User: What surface does this antibody Fv cover on its target, a bacterial ferredoxin?
Target sequence: MTTLTIQPSGTVFEAEAGSSLLAAIIAAGEKLVSKCGGEASCGACHVFVTEGRKGISRMTPAENAKLDTIIGVSSKSRLACQVKLGTEPVTVELLGALSGF
Starting design: VH: QVQLVQSGAEVKKPGASVKVSCKASGYTFTDDDIHWVRQAPGQGLEWMGTISLDYGTTNYAQKFQGRVSMTRDTSTSTVYMELSSLRYEDTAVYYCARDLDYDEDSDFGFYFLLFAYWGQGTLVTVSS VL: QSVLTQPASVSGSPGQSITISCTGTSSDDIGEYYVSWYQQHPGKAPKLMIYEDSKRPSGVSSRFSGSKSGNTASLTISGLQAEDEADYYCFSEADLNVFVFGGGTKLTVL

The two are predicted to dock like this:
């Protein structure tokens, strides 16, 4: 199990290690969509991982290629559908209107 | 100048344990992980596991589960790898390597496997 | 379990180009993960030559290039030189925060 903290709401959710970050955010009651069904083709699930970046799955070529096409990407950007949670605490920031680029 | 300096060579008997240290210097602590990689004489590189410097969280290769323990001491910037129930086939050079968290020269350099800095290696010999 | 497959050895003459392959098993599709390449001279720690499939760190000669197609990554060394004689390893992720080296390739410069 690991602790997922979701900003700006401040929601704290206990998630199973190895589970999808997107699925955990949705299970925590937050709104985050994936227009492509989680295939890293749309960018709708774009979030910032602000804490715990080393405890989650590493960037893949597909995710990085899609992020390269999105406005507003930073060094903290991930596509939540492509992220698996580990055992370390993770904090994410939902981007609101910028999600989905 | 980033450096990883490992403890000296060890000679152990079968069934014993060995604890190798790896002291990091020349940089400010970040979200880096330290990995351990071993190489038996005349053989290839074998990844053993990783430890997070921030949380002490460990991930071990399946082969070493139950025999390996990795710890860290943040006050001395030192990580430790302990291998127990030693066998003759554990004779190897043991390396620590820094997994860089972030490439400052890249706008998109997140979370890539970049072992740019390695310790000098520690020979562990298991013999009777 | 899954092992990245490399040829045990390759050889070439000075000035030639050579390619070292790294192929995932049926259970590990390295096309979905980044691959890195390490050079190791005898008695020395490995040196990073290629990361993120095809990028070179600062200080690595442009004679070294990396590529990946499907389930096979390749390291190509052009203008082969005597000092390129070394062991070469590919490296990739096998599972969440679990990693694996290829078996290694000995390059001999004839």
């Amino acid at each position: 199990m690991t602790t997922l903290t979701i900003q700006p709401s401040g929601t704290v959710f206990e998630a199973e290690a190895g589970s999808s970050l997107l699925a955990a955010i949705i299970a925590a009651g937050e709104k985050l969509v994936s227009k492509c069904g989680g295939e890293a083709s749309c960018g709708a699930c774009h979030v910032f991982v602000t804490e715990g970046r080393k405890g989650i799955s590493r960037m893949t070529p597909a995710e990085n290629a899609k992020l390269d096409t999105i406005i507003g990407v930073s060094s903290k950007s991930r596509l939540a559908c492509q992220v698996k949670l580990g055992t370390e605490p993770v904090t994410v920031e939902l981007l609101g209107a910028l999600s989905g680029f | 100048q980033v450096q990883l300096v490992q403890s000296g060579a060890e000679v152990k008997k079968p069934g014993a344990s060995v604890k190798v240290s790896c002291k990091a210097s020349g940089y400010t602590f970040t979200d880096d992980d330290i990995h351990w990689v071993r190489q038996a004489p005349g053989q290839g590189l074998e990844w053993m596991g990783t430890i997070s410097l921030d949380y002490g969280t460990t991930n071990y290769a399946q082969k070493f589960q139950g025999r390996v323990s990795m710890t860290r001491d943040t006050s001395t910037s030192t990580v430790y790898m302990e291998l127990s129930s030693l066998r003759y086939e554990d004779t190897a050079v043991y390396y620590c390597a820094r997994d860089l968290d972030y490439d400052e020269d890249s706008d998109f350099g997140f979370y890539f496997l970049l072992f740019a800095y390695w310790g000098q290696g520690t020979l562990v010999t298991v013999s009777s | 379990q899954s092992v990245l497959t490399q040829p045990a050895s390759v050889s070439g003459s000075p000035g030639q180009s050579i390619t070292i392959s790294c192929t995932g098993t049926s259970s590990d599709d390295i096309g979905e993960y980044y691959v890195s390449w390490y050079q190791q001279h005898p008695g020395k720690a490995p040196k990073l030559m290629i990361y993120e499939d095809s990028k070179r760190p600062s200080g690595v000669s442009s004679r070294f290039s990396g590529s990946k197609s499907g389930n096979t990554a390749s390291l190509t060394i052009s203008g082969l030189q005597a000092e390129d004689e070394a062991d070469y390893y590919c490296f990739s992720e096998a599972d969440l925060n679990v990693f694996v080296f290829g078996g290694g390739t000995k390059l001999t410069v004839l």

Advisor: It covers a basic patch formed by Arg53, Lys54 and Arg58, the stretch from Met59 to Asn64, and loops bearing Ser75 and Glu88. Binder residues are marked VH or VL, unmarked residues are the target's, and numbering is sequential along each chain. All structures and binding effects here are computed, not measured. Each trial is compared with the template, the best design up to that point.

User: The first trial is VL F99Q. What happens?

Advisor: VL Phe99, in CDR-L3, lies against Arg58. The variant ranks about level with the template and is not kept. Glutamine makes no lasting contact, which suggests that the ring contributes little.

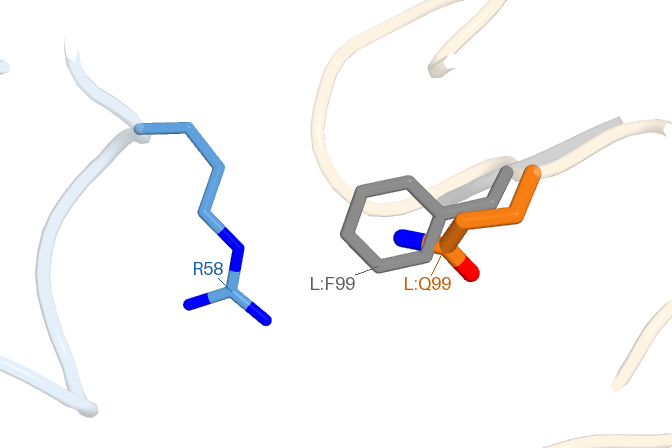
VL F99Q beside target Arg58, with the old side chain gray, the new one orange and the target's residues blue. The close-ups each come from a single predicted structure, whose polar contacts are dashed; the text counts only contacts that most of the models share.

User: What about VH D33E with VH D101Y?

Advisor: VH Asp33, in CDR-H1, grazes Lys54 and Arg58, while VH Asp101, in CDR-H3, forms a salt bridge with Arg53 and rests against Lys54. The pair is predicted to bind worse and is dropped. No reliable placement emerges. Losing a charge partner for Arg53 is a plausible cause, but the two effects cannot be separated.

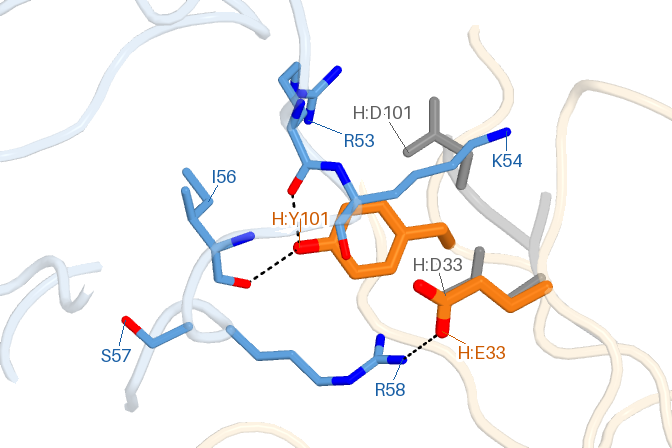
VH D101Y and VH D33E near target Arg53, Lys54 and Arg58.

User: And VH D33Y with VH Y55K?

Advisor: VH Asp33 borders the basic patch, and VH Tyr55, in CDR-H2, covers Glu88 and Pro89. This combination ranks lower, so the template stays. The binding geometry is uncertain. Lysine could in principle pair with Glu88, but it lacks a flat face for the proline, and tyrosine may crowd VH position 33.

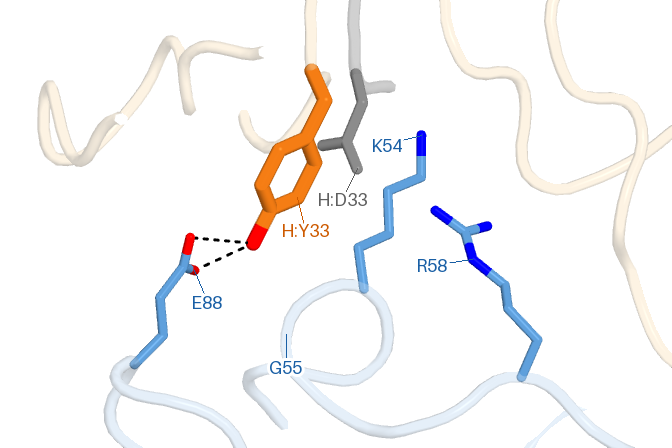
VH D33Y near target Lys54, Gly55, Arg58 and Glu88.

User: What does VH Y111F do?

Advisor: VH Tyr111, in CDR-H3, sits against Arg53, Arg58 and Arg78. Removing its hydroxyl leaves the ranking essentially unchanged, and the tyrosine stays. The phenylalanine has no stable contact and VH Phe108 leaves Val73, but VH Tyr102 meets Arg53. The loop may compensate by rearranging.

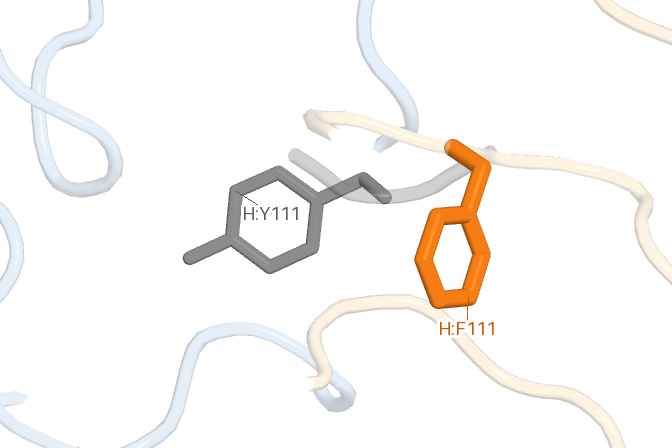
VH Y111F, with the old binder laid onto the new pose and no target residue near enough to draw.

User: How about VH Y111S with VH L114A?

Advisor: These replace the ring against the three arginines and a CDR-H3 leucine with no persistent target contact. The change is computed to be unfavorable and is set aside. The complex cannot be modelled with confidence. Shrinking two side chains at once may remove support for the loop.

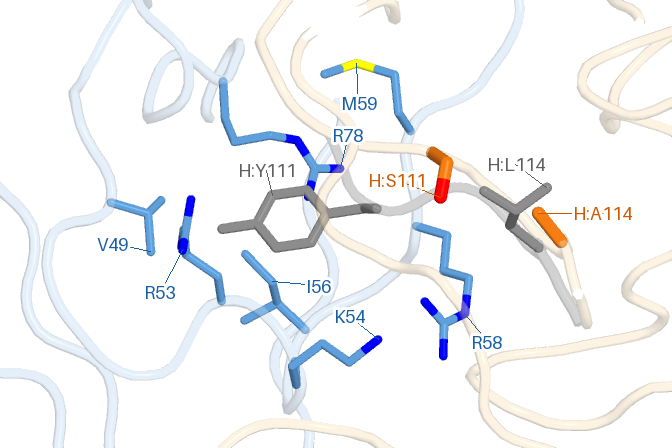
VH Y111S and VH L114A laid onto the template's pose, near target Arg53, Arg58, Met59 and Arg78.

User: What comes of VH Y55F with VH F110M?

Advisor: VH Tyr55 lies over Glu88 and Pro89, and VH Phe110, in CDR-H3, touches Ser75. Predicted binding is about the same, and neither is adopted. VH Phe55 keeps both contacts, so the hydroxyl seems dispensable. VH Met110 only brushes Met59, Asn64 and Ser75.

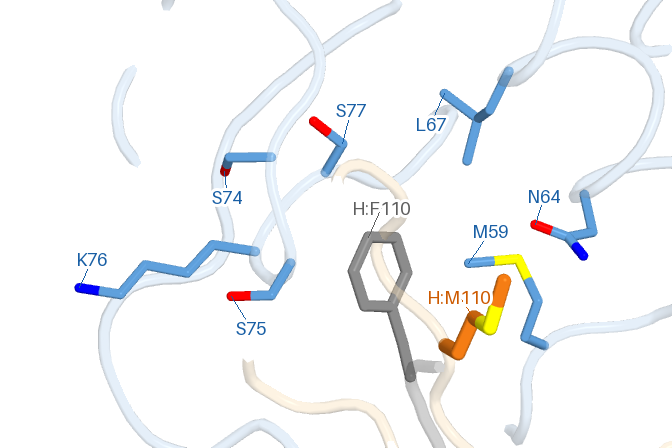
VH F110M near target Met59, Asn64 and Ser75.

User: Suppose VH Y111F is paired with VL Y34V?

Advisor: Besides the ring by the arginines, this alters VL Tyr34 in CDR-L1, which spans Met59, Thr60 and Pro61 and hydrogen-bonds to Asn64. The variant ranks far lower and is discarded. It has no dependable docking arrangement. Since VH Y111F alone is neutral, suspicion falls on VL Y34V or the combination. Valine is probably too short to cover that stretch.

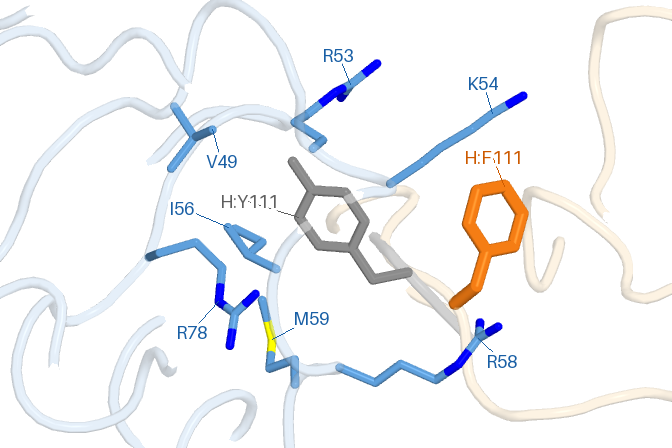
VH Y111F near target Arg53, Arg58, Met59 and Arg78.

User: What about VH D107G with VH F108Y?

Advisor: In CDR-H3, VH Asp107 skims Ser74 and Ser75, and VH Phe108 contacts Val73. Together the substitutions are predicted to bind better, giving a new template. VH Tyr108 lies against Leu67, Asp68 and Val73 and hydrogen-bonds to Asp68, while the glycine remains peripheral. The added hydroxyl may help, as may glycine's flexibility, but neither is tested alone.

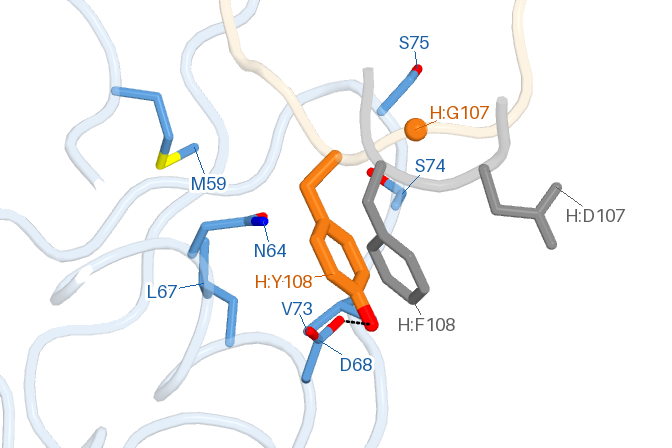
VH F108Y and VH D107G near target Leu67, Asp68, Val73, Ser74 and Ser75.

User: How does VL N97F fare?

Advisor: In this template, VL Asn97 of CDR-L3 hydrogen-bonds to Arg58. The substitution ranks far higher and is carried forward. The phenylalanine settles against Gly55, Ile56 and Gly86, and VL Leu96 gains contact with Lys84. Glycines leave their backbone accessible to a flat ring, and burying this surface probably outweighs the lost hydrogen bond.

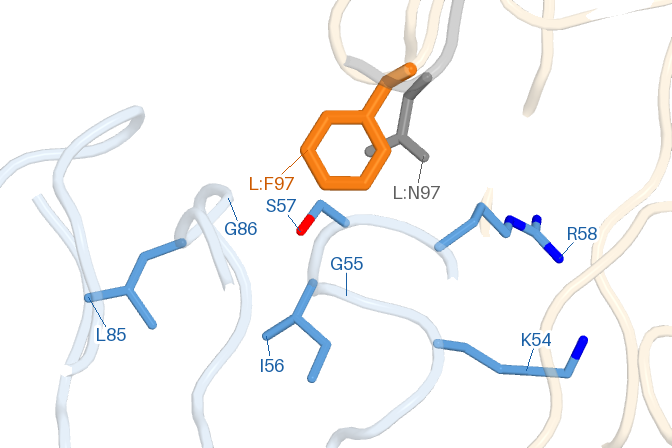
VL N97F among target Gly55, Ile56, Arg58, Leu85 and Gly86.

User: And VH D32Y?

Advisor: VH Asp32, in CDR-H1, currently forms a salt bridge with Lys54. The variant is predicted to bind far worse, so aspartate stays. Tyrosine hardly reaches Lys54, VH Asp101 loses both Arg53 and Lys54, and VL Leu96 leaves Ser57. Swapping a small acid for a bulky ring seems to unsettle the neighboring contacts too.

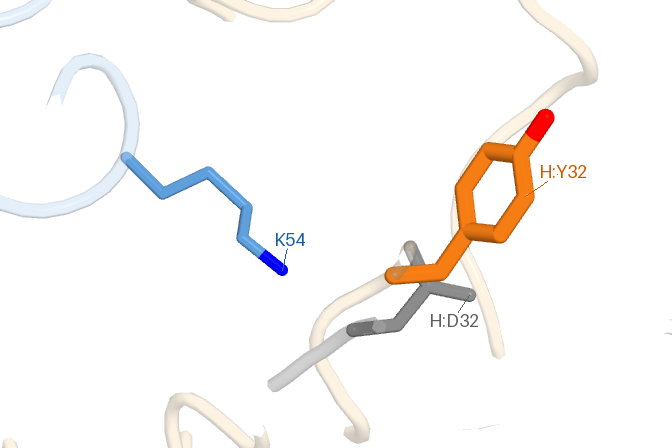
VH D32Y beside target Lys54.

User: What happens with VH D99Y and VL Y34W?

Advisor: VH Asp99, in CDR-H3, makes a salt bridge with Arg58, and VL Tyr34 still spans Met59 to Pro61 and bonds to Asn64. This pair is computed to be unfavorable and is not retained. VH Tyr99 hydrogen-bonds to Arg58, while VL Trp34 bonds to the Met59 backbone and covers Thr60, Pro61 and Asn64. VH Tyr108 gains Ser74, but VH Asp101 loses Lys54 and VH Leu113 loses Arg58. With tryptophan still well engaged, the missing charge is a plausible but unproven cause.

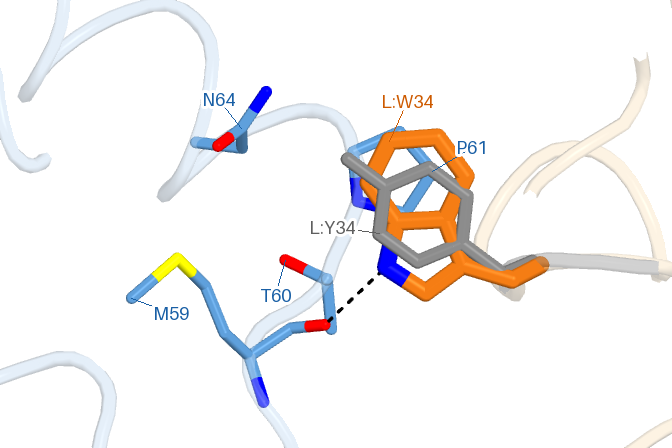
VL Y34W against target Met59, Thr60, Pro61 and Asn64.

User: What about VH G109Y with VH Y111N?

Advisor: VH Gly109, in CDR-H3, makes a backbone-to-backbone hydrogen bond with Ser75, and VH Tyr111 now rests on Met59. The variant ranks higher and becomes the template. VH Tyr109 lies against Arg53 and Ser75, and VH Asn111 keeps the Met59 contact. VH Phe112 gains Arg58 and VL Phe97 gains Leu85, although VH Tyr108 lets go of Leu67 and Asp68. The loop seems to repack with rings against both arginines, a pairing that suits their flat, charged ends. Neither substitution can take sole credit.

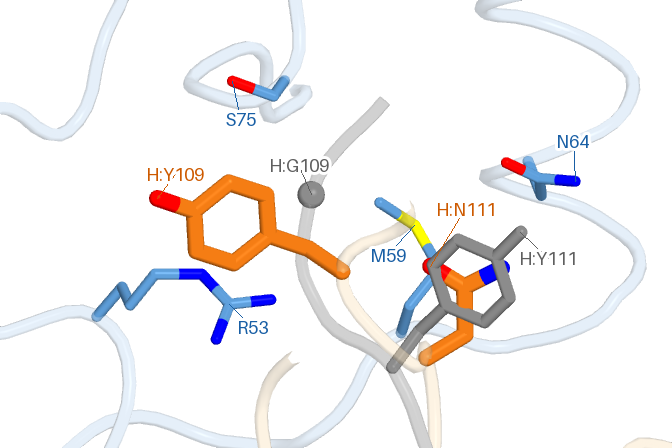
VH Y111N and VH G109Y near target Arg53, Met59, Asn64 and Ser75.

User: How does VH T57L with VL Y34L do?

Advisor: VH Thr57, in CDR-H2, touches and hydrogen-bonds to Glu88, and VL Tyr34 covers Met59, Thr60 and Pro61. Predicted binding is far worse, and the template stands. The model finds no trustworthy placement. Leucine can supply neither threonine's hydrogen bond nor tyrosine's broad face, so either loss could matter.

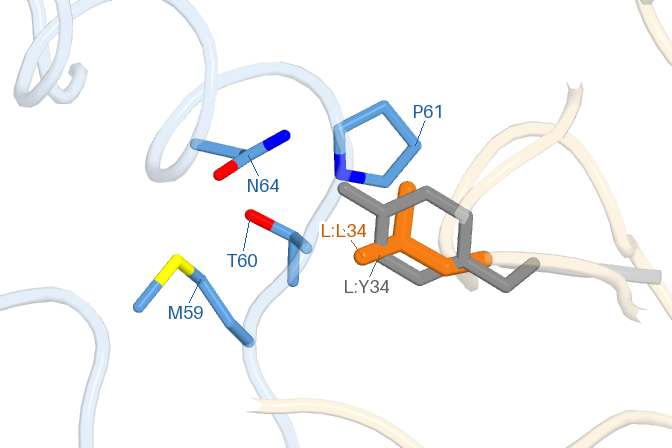
VL Y34L near target Met59, Thr60, Pro61 and Asn64.

User: And VH D101Y with VL Y34V?

Advisor: VH Asp101 pairs with Arg53 and leans on Lys54, and VL Tyr34 lies along Met59 to Pro61. The combination is computed to be strongly unfavorable and is dropped. VH Tyr101 touches Lys54 and Arg58, hydrogen-bonding to the former's backbone and to the latter, while VL Val34 reaches only Pro61. VH Asn111 gains a bond to Arg53, and VH Phe112 moves from Arg58 to Met59 and Asn64. VH Phe110 loses its backbone bond to Arg53, and VL Phe97 loses Leu85. The new contacts apparently cannot repay the lost charge pairing and coverage.

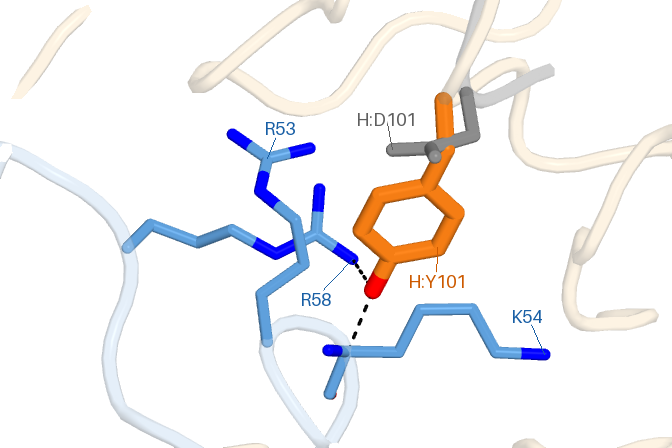
VH D101Y near target Arg53, Lys54 and Arg58.

User: What does VH D99T with VH F112P do?

Advisor: Both CDR-H3 residues meet Arg58, VH Asp99 through a salt bridge and VH Phe112 through packing. This variant ranks lower and is left behind. The binder shifts: threonine makes no lasting contact, though proline and VL Phe99 touch Arg58. VH Tyr109 trades Arg53 and Ser75 for Met59, and VH Phe110 loses its backbone bond to Arg53. The missing charge or proline's restricted backbone could be responsible.

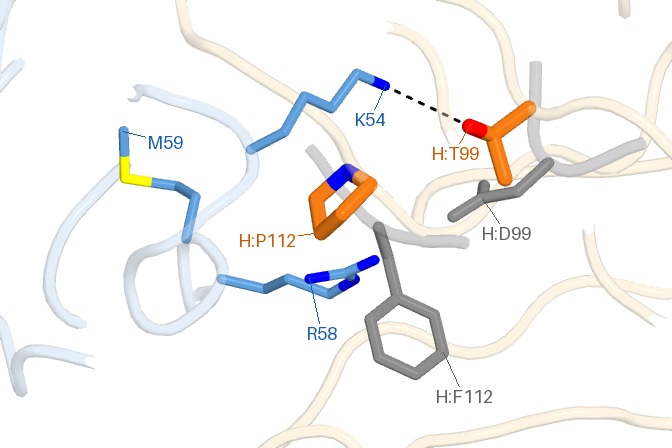
VH F112P and VH D99T near target Lys54, Arg58 and Met59.

User: What does VH D32Y do in the present template?

Advisor: Here VH Asp32 only grazes Lys54. The substitution is predicted to bind worse and is not kept. Tyrosine likewise makes slight contact, and VH Phe110 loses its backbone bond to Arg53. A broken salt bridge therefore cannot explain both trials of this substitution. Tyrosine may instead disturb the adjacent CDR-H3, whose contacts suffer each time.

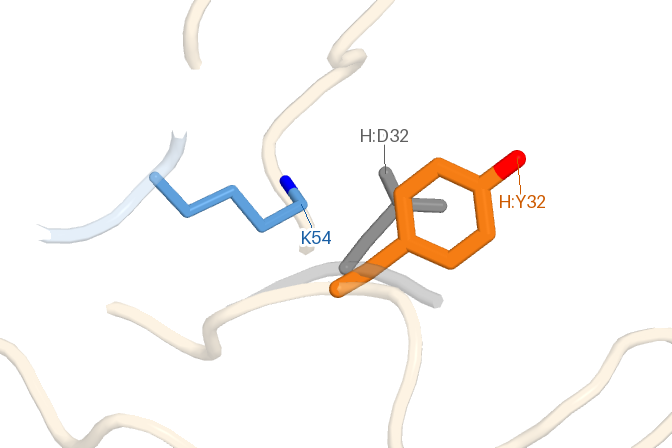
VH D32Y next to target Lys54.

User: Which design is best overall, and what does this target want from a binder?

Advisor: The best carries VH D107G, VH F108Y, VH G109Y, VH Y111N and VL N97F. It ranks far higher than the start, with a confidently predicted interface.
Final design: VH: QVQLVQSGAEVKKPGASVKVSCKASGYTFTDDDIHWVRQAPGQGLEWMGTISLDYGTTNYAQKFQGRVSMTRDTSTSTVYMELSSLRYEDTAVYYCARDLDYDEDSGYYFNFLLFAYWGQGTLVTVSS VL: QSVLTQPASVSGSPGQSITISCTGTSSDDIGEYYVSWYQQHPGKAPKLMIYEDSKRPSGVSSRFSGSKSGNTASLTISGLQAEDEADYYCFSEADLFVFVFGGGTKLTVL

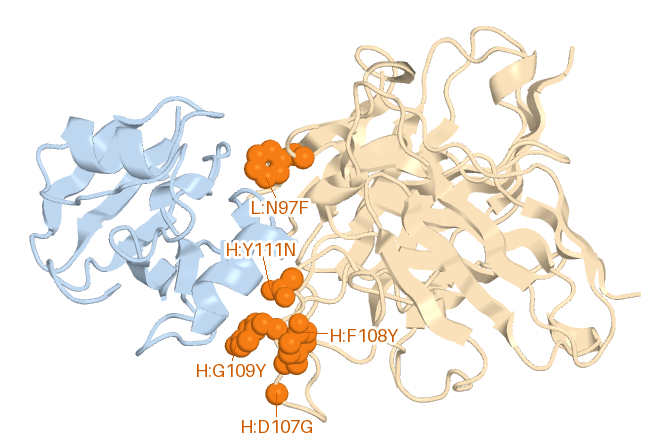
The final complex, with the target pale blue, the binder pale orange and the side chains that differ from the start as orange spheres.

The predictions favor meeting the basic patch with both acids and rings: VH Asp99 and VH Asp101 for salt bridges to Arg58 and Arg53, with VH Phe112 and VH Tyr109 against those same arginines. The clearest single gain is phenylalanine at VL 97, over the surface from Gly55 to Ser57 and Leu85 to Gly86.

Around this center, they favor a broad aromatic at VL 34 along Met59 to Pro61, a ring at VH 55 over Glu88 and Pro89, and hydroxyls at VH 52 and VH 57 for Glu88. VL 99 and VH 110 appear more tolerant, and VH 111 need not be aromatic when VH 109 is tyrosine.

They argue against tyrosine in place of VH Asp32. They also disfavor removing the acids at VH 99 and VH 101 or putting an aliphatic side chain at VL 34, although that evidence comes only from paired substitutions.